# Fitting a nanobody to an HxlR family protein

How does a binder grip a surface that mixes greasy side chains with charged and polar ones? This site on a bacterial HxlR family transcriptional regulator is mostly helical. Its hydrophobic patches call for close packing, while the polar groups among them need partners or access to water.

The target sequence: MFDRNTGDPHAEPWRVPPHPCASWPDNGAGIRETLDRVGDKWSVLVIGILAAGPLRYGALRDQVPGISQRMLTLTLRHLERDGLLTRTVYPAVPPRVEYELTPLGEGLRETVYAFVQWATDHNDAIEEARRRYDAR

The starting nanobody: QVQLQESGGGLVQPGGSLRLSCAASGSVFKPLIMGWYRQVPGKERELVATILSDGDTNFADSARGRFTISRGNAKNTVYLQMNNLKPEDTAVYYCWSLILSGGFRSTWGQGTQVTVSS

Structure prediction before any mutation:
Amino acid sequence: MFDRNTGDPHAEPWRVPPHPCASWPDNGAGIRETLDRVGDKWSVLVIGILAAGPLRYGALRDQVPGISQRMLTLTLRHLERDGLLTRTVYPAVPPRVEYELTPLGEGLRETVYAFVQWATDHNDAIEEARRRYDAR
Amino acid sequence: QVQLQESGGGLVQPGGSLRLSCAASGSVFKPLIMGWYRQVPGKERELVATILSDGDTNFADSARGRFTISRGNAKNTVYLQMNNLKPEDTAVYYCWSLILSGGFRSTWGQGTQVTVSS
């Protein structure tokens, strides 16, 4: 009987390198969820708009073209759950609710900015590459 | 430094039309969102319309169906076509943009007056 994990005489001498996320806790699932925020159009826009400071729900909805109320609510809940923004309720009639980036959210904002800037700066080249590919 | 410059405001009779233009000038202009807000003295500035770089739009209820928003060919200009104007549309209209300029930044124009009266 042989042991395939260590000292296994039948182990292949060449191993496929582990996936880049294989050494992370939970096989990268937590990192994938964070990547979902960076790749999410609505999260990107909300993070960018909140860079100027706290805003009420209505102001956020007004500044994000095309977003439904359901999608904005979901987006804000995801960002709050991830610790990227705080939701503060002030006493009033009706209650005044504001959203603000946390220090963690400010840090992610810088990463998001760099990605969006790269995408914007290279959009013409990417579109040209797409045209060449599609013309085949 | 990016500067937004509005034009096209003025005096118009009820039921009339105006077309507002907003052009960016200065250093590199990389807008994600462009739009129009308006302000009546003594009130908070309120949304009129916004447009995303991919063409998605949003309108205040008061503007929906009467106003349209579009971007110019060079993508450094936004237009607001205002039809069937009402006295309630009287306000200073501000161009606004969320831009990429050393970070995410909100920038505002100086405003252009729109007056709707008989």

Residues are numbered sequentially along each chain, not by an antibody scheme. All structures and binding effects here are computed, not measured.

At the start, the binder's CDR3 loop lies against target G48, I49 and Y113, while CDR2 covers target P65 and forms salt bridges with target K41. Each round mutates the template, the best design so far. Mutations always belong to the binder.

## Round 1: T50I

Is T50I worth synthesizing for tighter binding?

Prediction: No, it probably binds far worse.

T50 in CDR2 rests against target P65. Isoleucine removes the hydroxyl and adds branched bulk, and the model no longer places the binder reliably. Extra hydrophobicity alone is apparently not enough here.

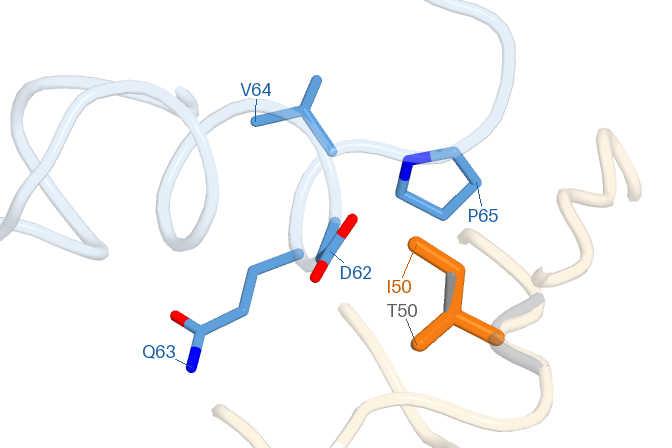
T50I beside target D62, Q63, V64 and P65, with the old side chain gray, the new one orange and target residues blue. These views use one predicted model apiece and draw its polar contacts as dashes; the text counts only contacts that most of the models share.

## Round 2: G102L

Does G102L favour binding or disfavour it?

Prediction: It disfavours it.

The backbone of G102 in CDR3 hydrogen-bonds to target Y113, whereas leucine finds no lasting partner. Neighbouring G103 also switches its hydrogen bond from target Y113 to R109. Glycine may allow a loop shape that leucine resists.

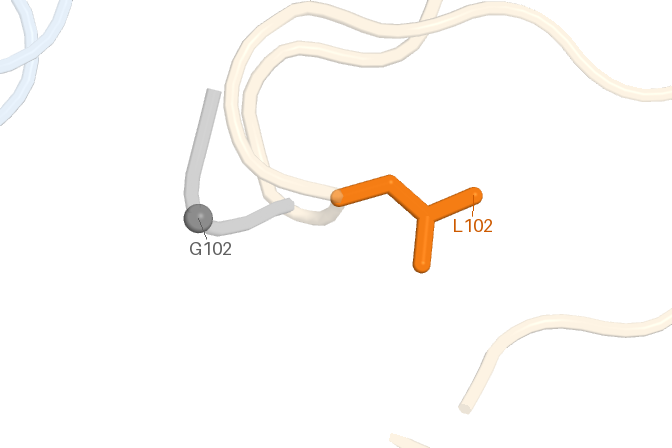
G102L, with no target residue near enough to draw.

## Round 3: I33V, D54G, L100M and G102R

Would these mutations together make binding worse or better?

Prediction: Much worse.

They alter I33's packing on target L45, I49 and P65, D54's salt bridge to target K41, L100's packing on target Y113, V116 and T120, and the glycine bonded to target Y113. No dependable complex emerges, and no single mutation can be blamed.

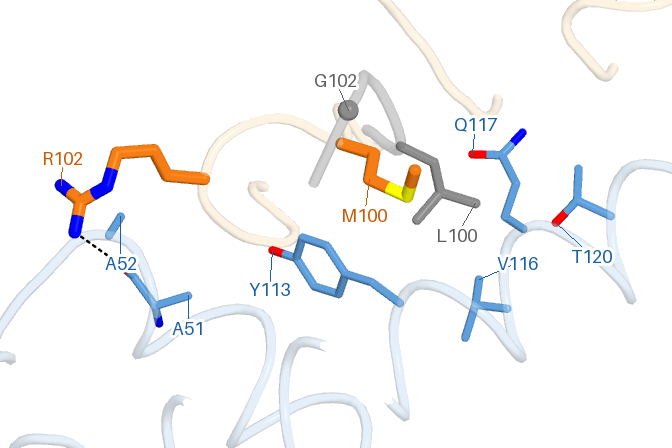
L100M and G102R with target A51, A52, Y113, V116, Q117 and T120.

## Round 4: I33M

Is the I33M variant worse at binding than the template?

Prediction: Yes, by a wide margin.

I33 in CDR1 spans target L45, I49 and P65. Methionine is also hydrophobic, but longer and more flexible, and it leaves the binding arrangement uncertain. Shape seems to matter here.

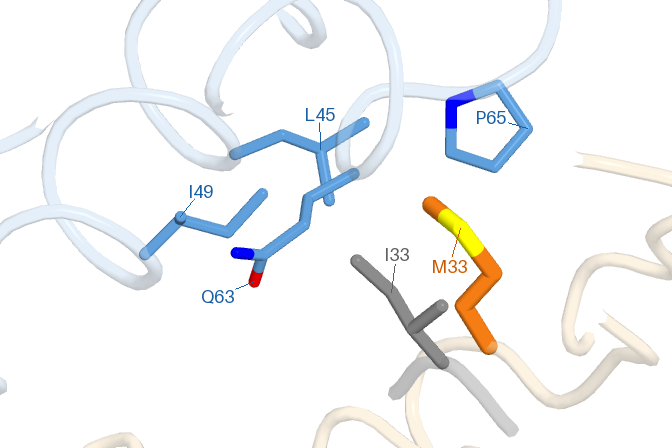
I33M with target L45, I49, Q63 and P65.

## Round 5: T50M

If the goal is tighter binding, is T50M worth making?

Prediction: Yes, likely so.

Where threonine packs on target P65, methionine only grazes target D62, Q63 and P65. Binder D56 gains contact with target P65, while I33 loses target L45. These contacts do not clearly explain the gain, though an unbranched chain may fit more easily than threonine or isoleucine. T50M enters the template.

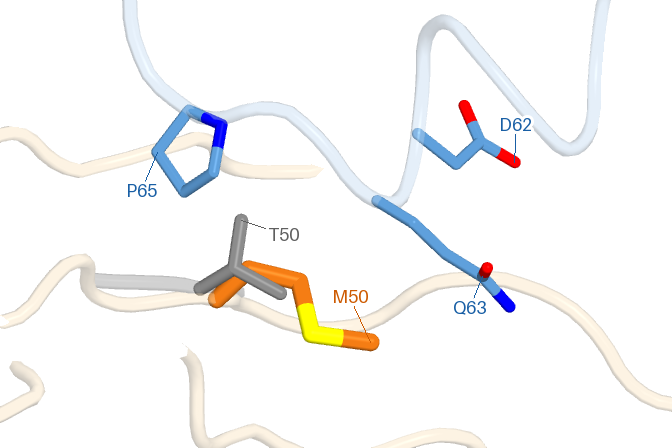
T50M with target D62, Q63 and P65.

## Round 6: W96L

Is binding favoured or disfavoured by W96L?

Prediction: Strongly disfavoured.

W96, at the base of CDR3, lies against target Q63. With leucine, no convincing fit is found, perhaps because it lacks the broad ring that a glutamine can rest on.

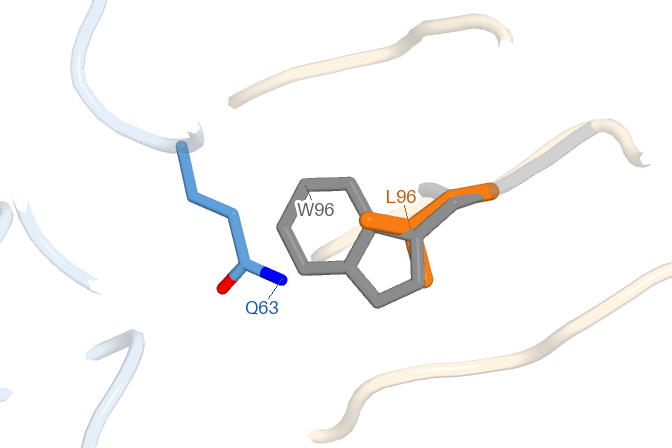
W96L beside target Q63.

## Round 7: G103R

Suppose we make G103R: is binding worse or better?

Prediction: Far worse.

G103 in CDR3 hydrogen-bonds to target Y113 through its backbone. Arginine adds bulk and charge, and the binder's position becomes unclear. This turn may need glycine's backbone freedom.

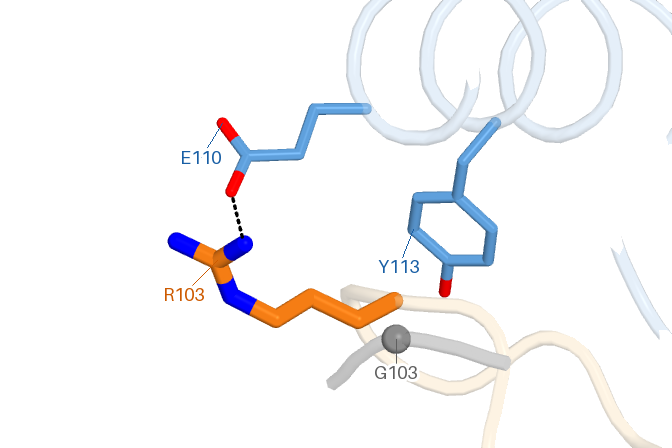
G103R with target E110 and Y113.

## Round 8: L52Y

Does the L52Y variant bind worse than the template?

Prediction: Yes, much worse.

L52 in CDR2 touches target L45 and P65. Tyrosine yields no trustworthy complex, suggesting too little room for a rigid ring.

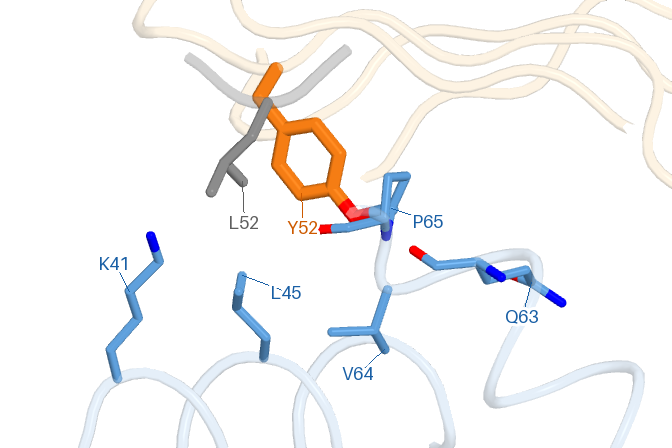
L52Y with target K41, L45, Q63, V64 and P65.

## Round 9: P31I

Would synthesizing P31I pay off in tighter binding?

Prediction: No, it likely binds far worse.

P31 in CDR1 has no persistent target contact, yet isoleucine leaves the docking unresolved. An effect on loop shape is possible, but the contacts offer no explanation.

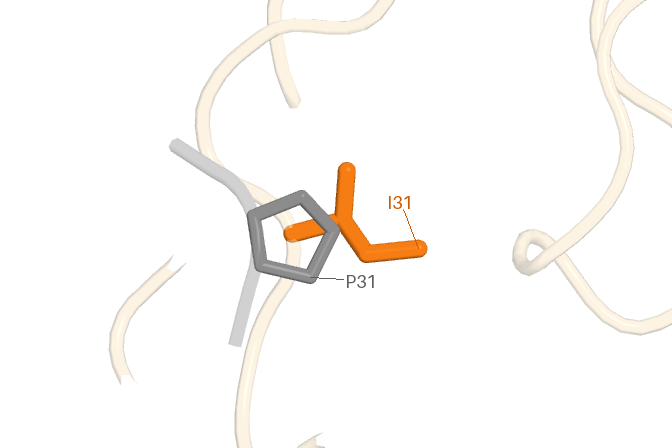
P31I, with no target residue within drawing range.

## Round 10: L32M

Does L32M work for binding or against it?

Prediction: Heavily against it.

L32 touches target V116 in the starting design but has no consistent partner in this template. Even so, methionine prevents a reliable placement. Leucine may help support CDR1 itself.

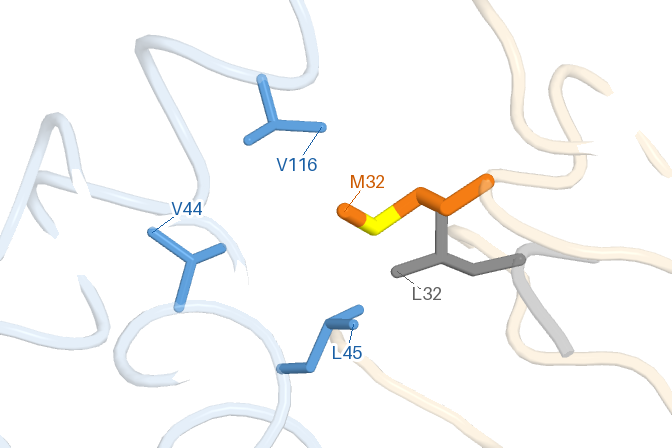
L32M with target V44, L45 and V116.

## Round 11: L98Y

Hypothetically, would L98Y make a worse binder or a better one?

Prediction: A much worse one.

L98 in CDR3 sits against target G48 and I49, where the glycine lets it approach the helix closely. Tyrosine gives no settled arrangement, plausibly because its ring and hydroxyl overfill that space.

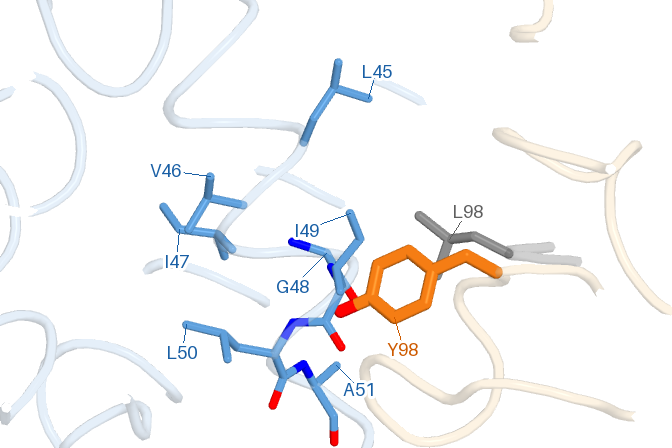
L98Y with target residues L45 through A51.

## Round 12: I33V

Is I33V, on its own, worse at binding than the template?

Prediction: Yes, far worse.

I33 now contacts target I49 and P65. Valine keeps the branching but drops one carbon, and the complex becomes uncertain. Reach may matter as well as branching.

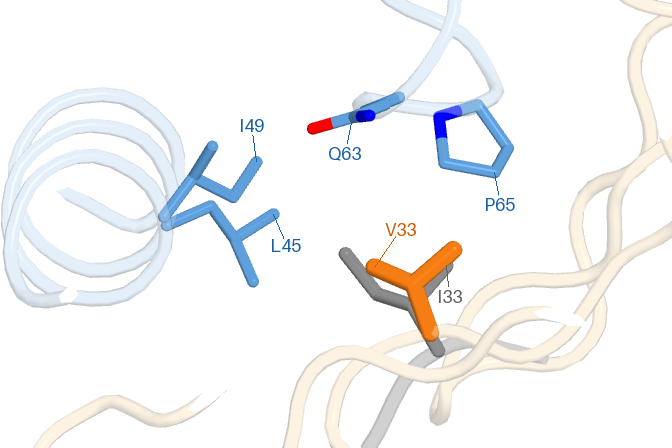
I33V with target L45, I49, Q63 and P65.

## Round 13: I33G

Is I33G worth making in pursuit of tighter binding?

Prediction: No, expect much weaker binding.

Glycine removes the side chain that meets target I49 and P65, and no credible fit remains. Together with methionine and valine, it suggests that this position needs isoleucine's particular size and shape.

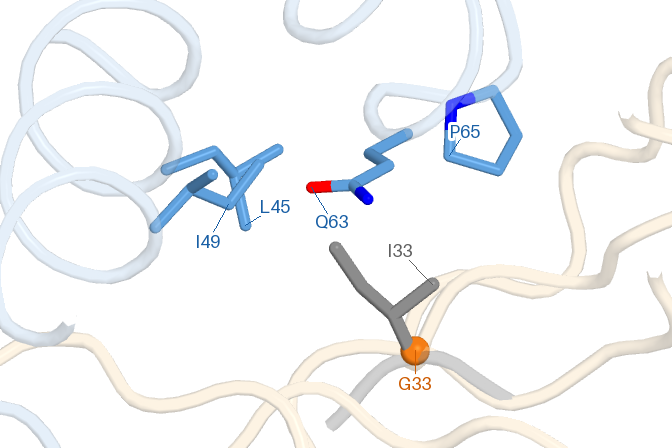
I33G with target L45, I49, Q63 and P65.

## Round 14: S106P

Does S106P favour or disfavour binding?

Prediction: It favours it.

S106 in CDR3 only brushes target I49 and A52, while proline packs against both, and that fuller contact probably helps. Elsewhere, binder F29 gains target V116, I33 trades target P65 for L45, and L52 trades target L45 for W42. Binder E44 loses its salt bridge to target R56. S106P joins T50M in the template.

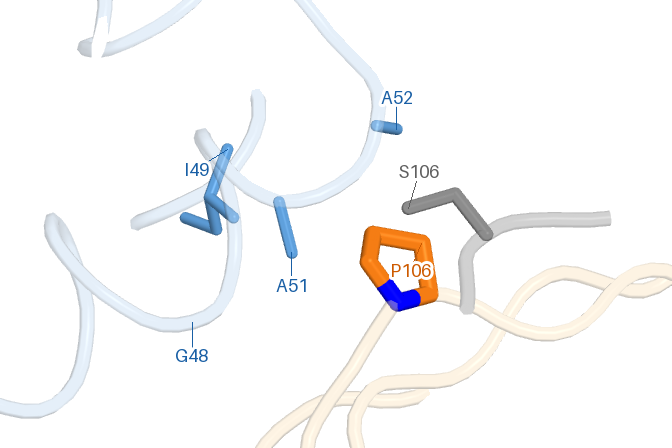
S106P with target G48, I49, A51 and A52.

## Round 15: I33W, W96R, L98G and G103S

Would this combination leave binding worse or better?

Prediction: Far worse.

In the template, I33 meets target L45 and I49, W96 meets target Q63, L98 meets target L45 and G48, and G103 hydrogen-bonds to target R109. The variant cannot be positioned with confidence. All four positions have already proved sensitive, but these mutations' separate effects are unknown.

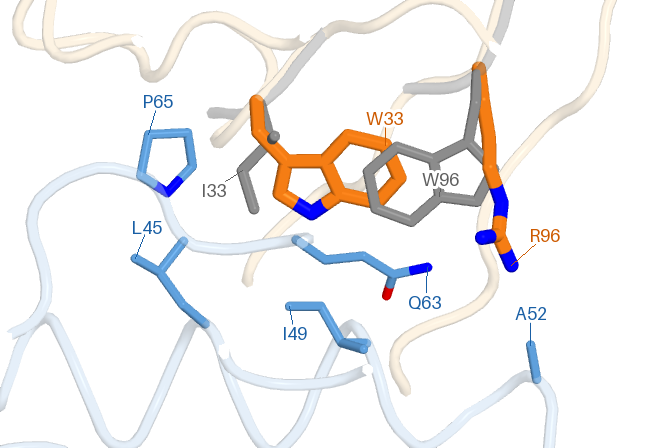
I33W and W96R with target L45, I49, A52, Q63 and P65.

## Round 16: M50I

Is the M50I variant a weaker binder than the template?

Prediction: Yes, weaker.

Isoleucine packs on target Q63 and P65, just as methionine now does, although binder L52 loses target W42. The partners at position 50 do not explain the drop, but it again suggests a preference for an unbranched chain.

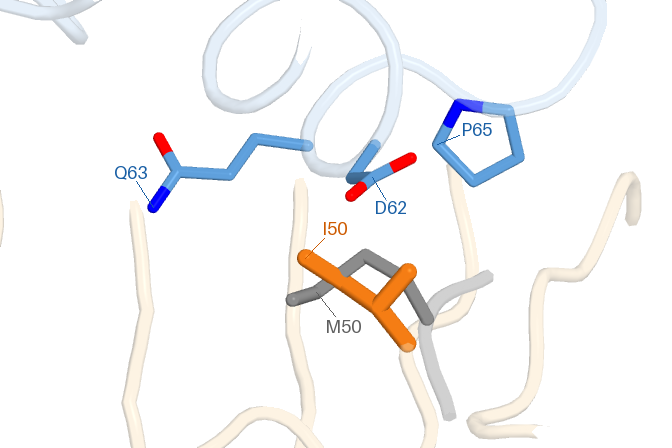
M50I with target D62, Q63 and P65.

## Round 17: P31V, L52S, L100M and P106N

Is this variant worth synthesizing for tighter binding?

Prediction: Yes, it likely is.

M100 reaches target Y113, V116 and Q117, where leucine touches only V116. N106 keeps proline's contact with target A52 and replaces packing on target I49 with a hydrogen bond to its backbone. S52 retains target P65 but gives up W42. V31, like proline, has no steady partner. Nearby, binder F29 moves from target V116 to Q117 and D121, and I33 trades target I49 for P65.

Broader packing and the new hydrogen bond may both help, but no mutation earns the credit alone. All four carry forward.

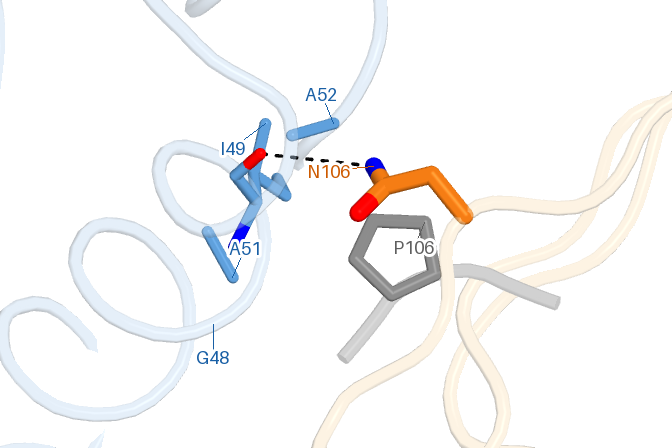
P106N with target G48, I49, A51 and A52.

## What does this target want?

The best design comes from round 17 and differs from the start by P31V, T50M, L52S, L100M and S106N. It is predicted to bind far better than the starting nanobody, with a confidently modelled interface.

Its sequence: QVQLQESGGGLVQPGGSLRLSCAASGSVFKVLIMGWYRQVPGKERELVAMISSDGDTNFADSARGRFTISRGNAKNTVYLQMNNLKPEDTAVYYCWSLIMSGGFRNTWGQGTQVTVSS

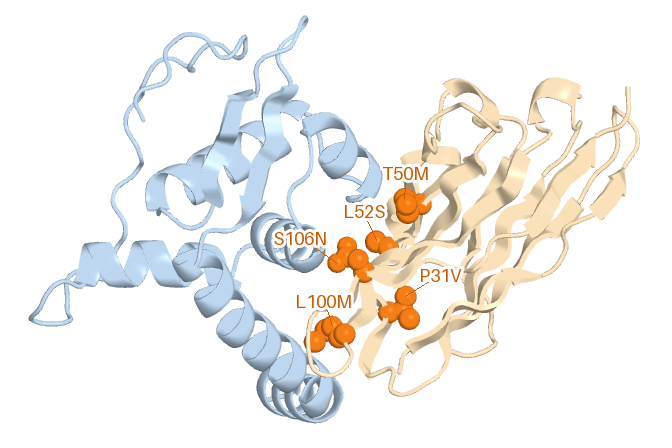
The final complex, with the target pale blue, the binder pale orange and side chains that differ from the start as orange spheres.

Around target Q63 and P65, the predictions favour isoleucine at binder position 33, flexible methionine at 50 and a broad tryptophan ring at 96. Position 52 accepts leucine or, in combination, serine. Binder D54 and D56 supply negative charge to target K41, while Y37 hydrogen-bonds to target Q63 and N58 to the backbone of target R61 and D62, though none of these four is tested alone.

Along the helices, the favoured design has compact L98 against target G48 and I49, hydrophobic M100 and F104 around target Y113, and backbone hydrogen bonds from binder residues 101 to 103 to that tyrosine. Position 106 does well with a side chain that engages target I49 and A52, through proline's packing or, in combination, asparagine's hydrogen bond.

The predictions argue against resizing I33, shrinking W96, placing isoleucine at 50 or tyrosine at 52 or 98, and putting bulky residues in place of G102 or G103. They also advise caution at 31 and 32, where a mutation can be costly even without a steady target contact.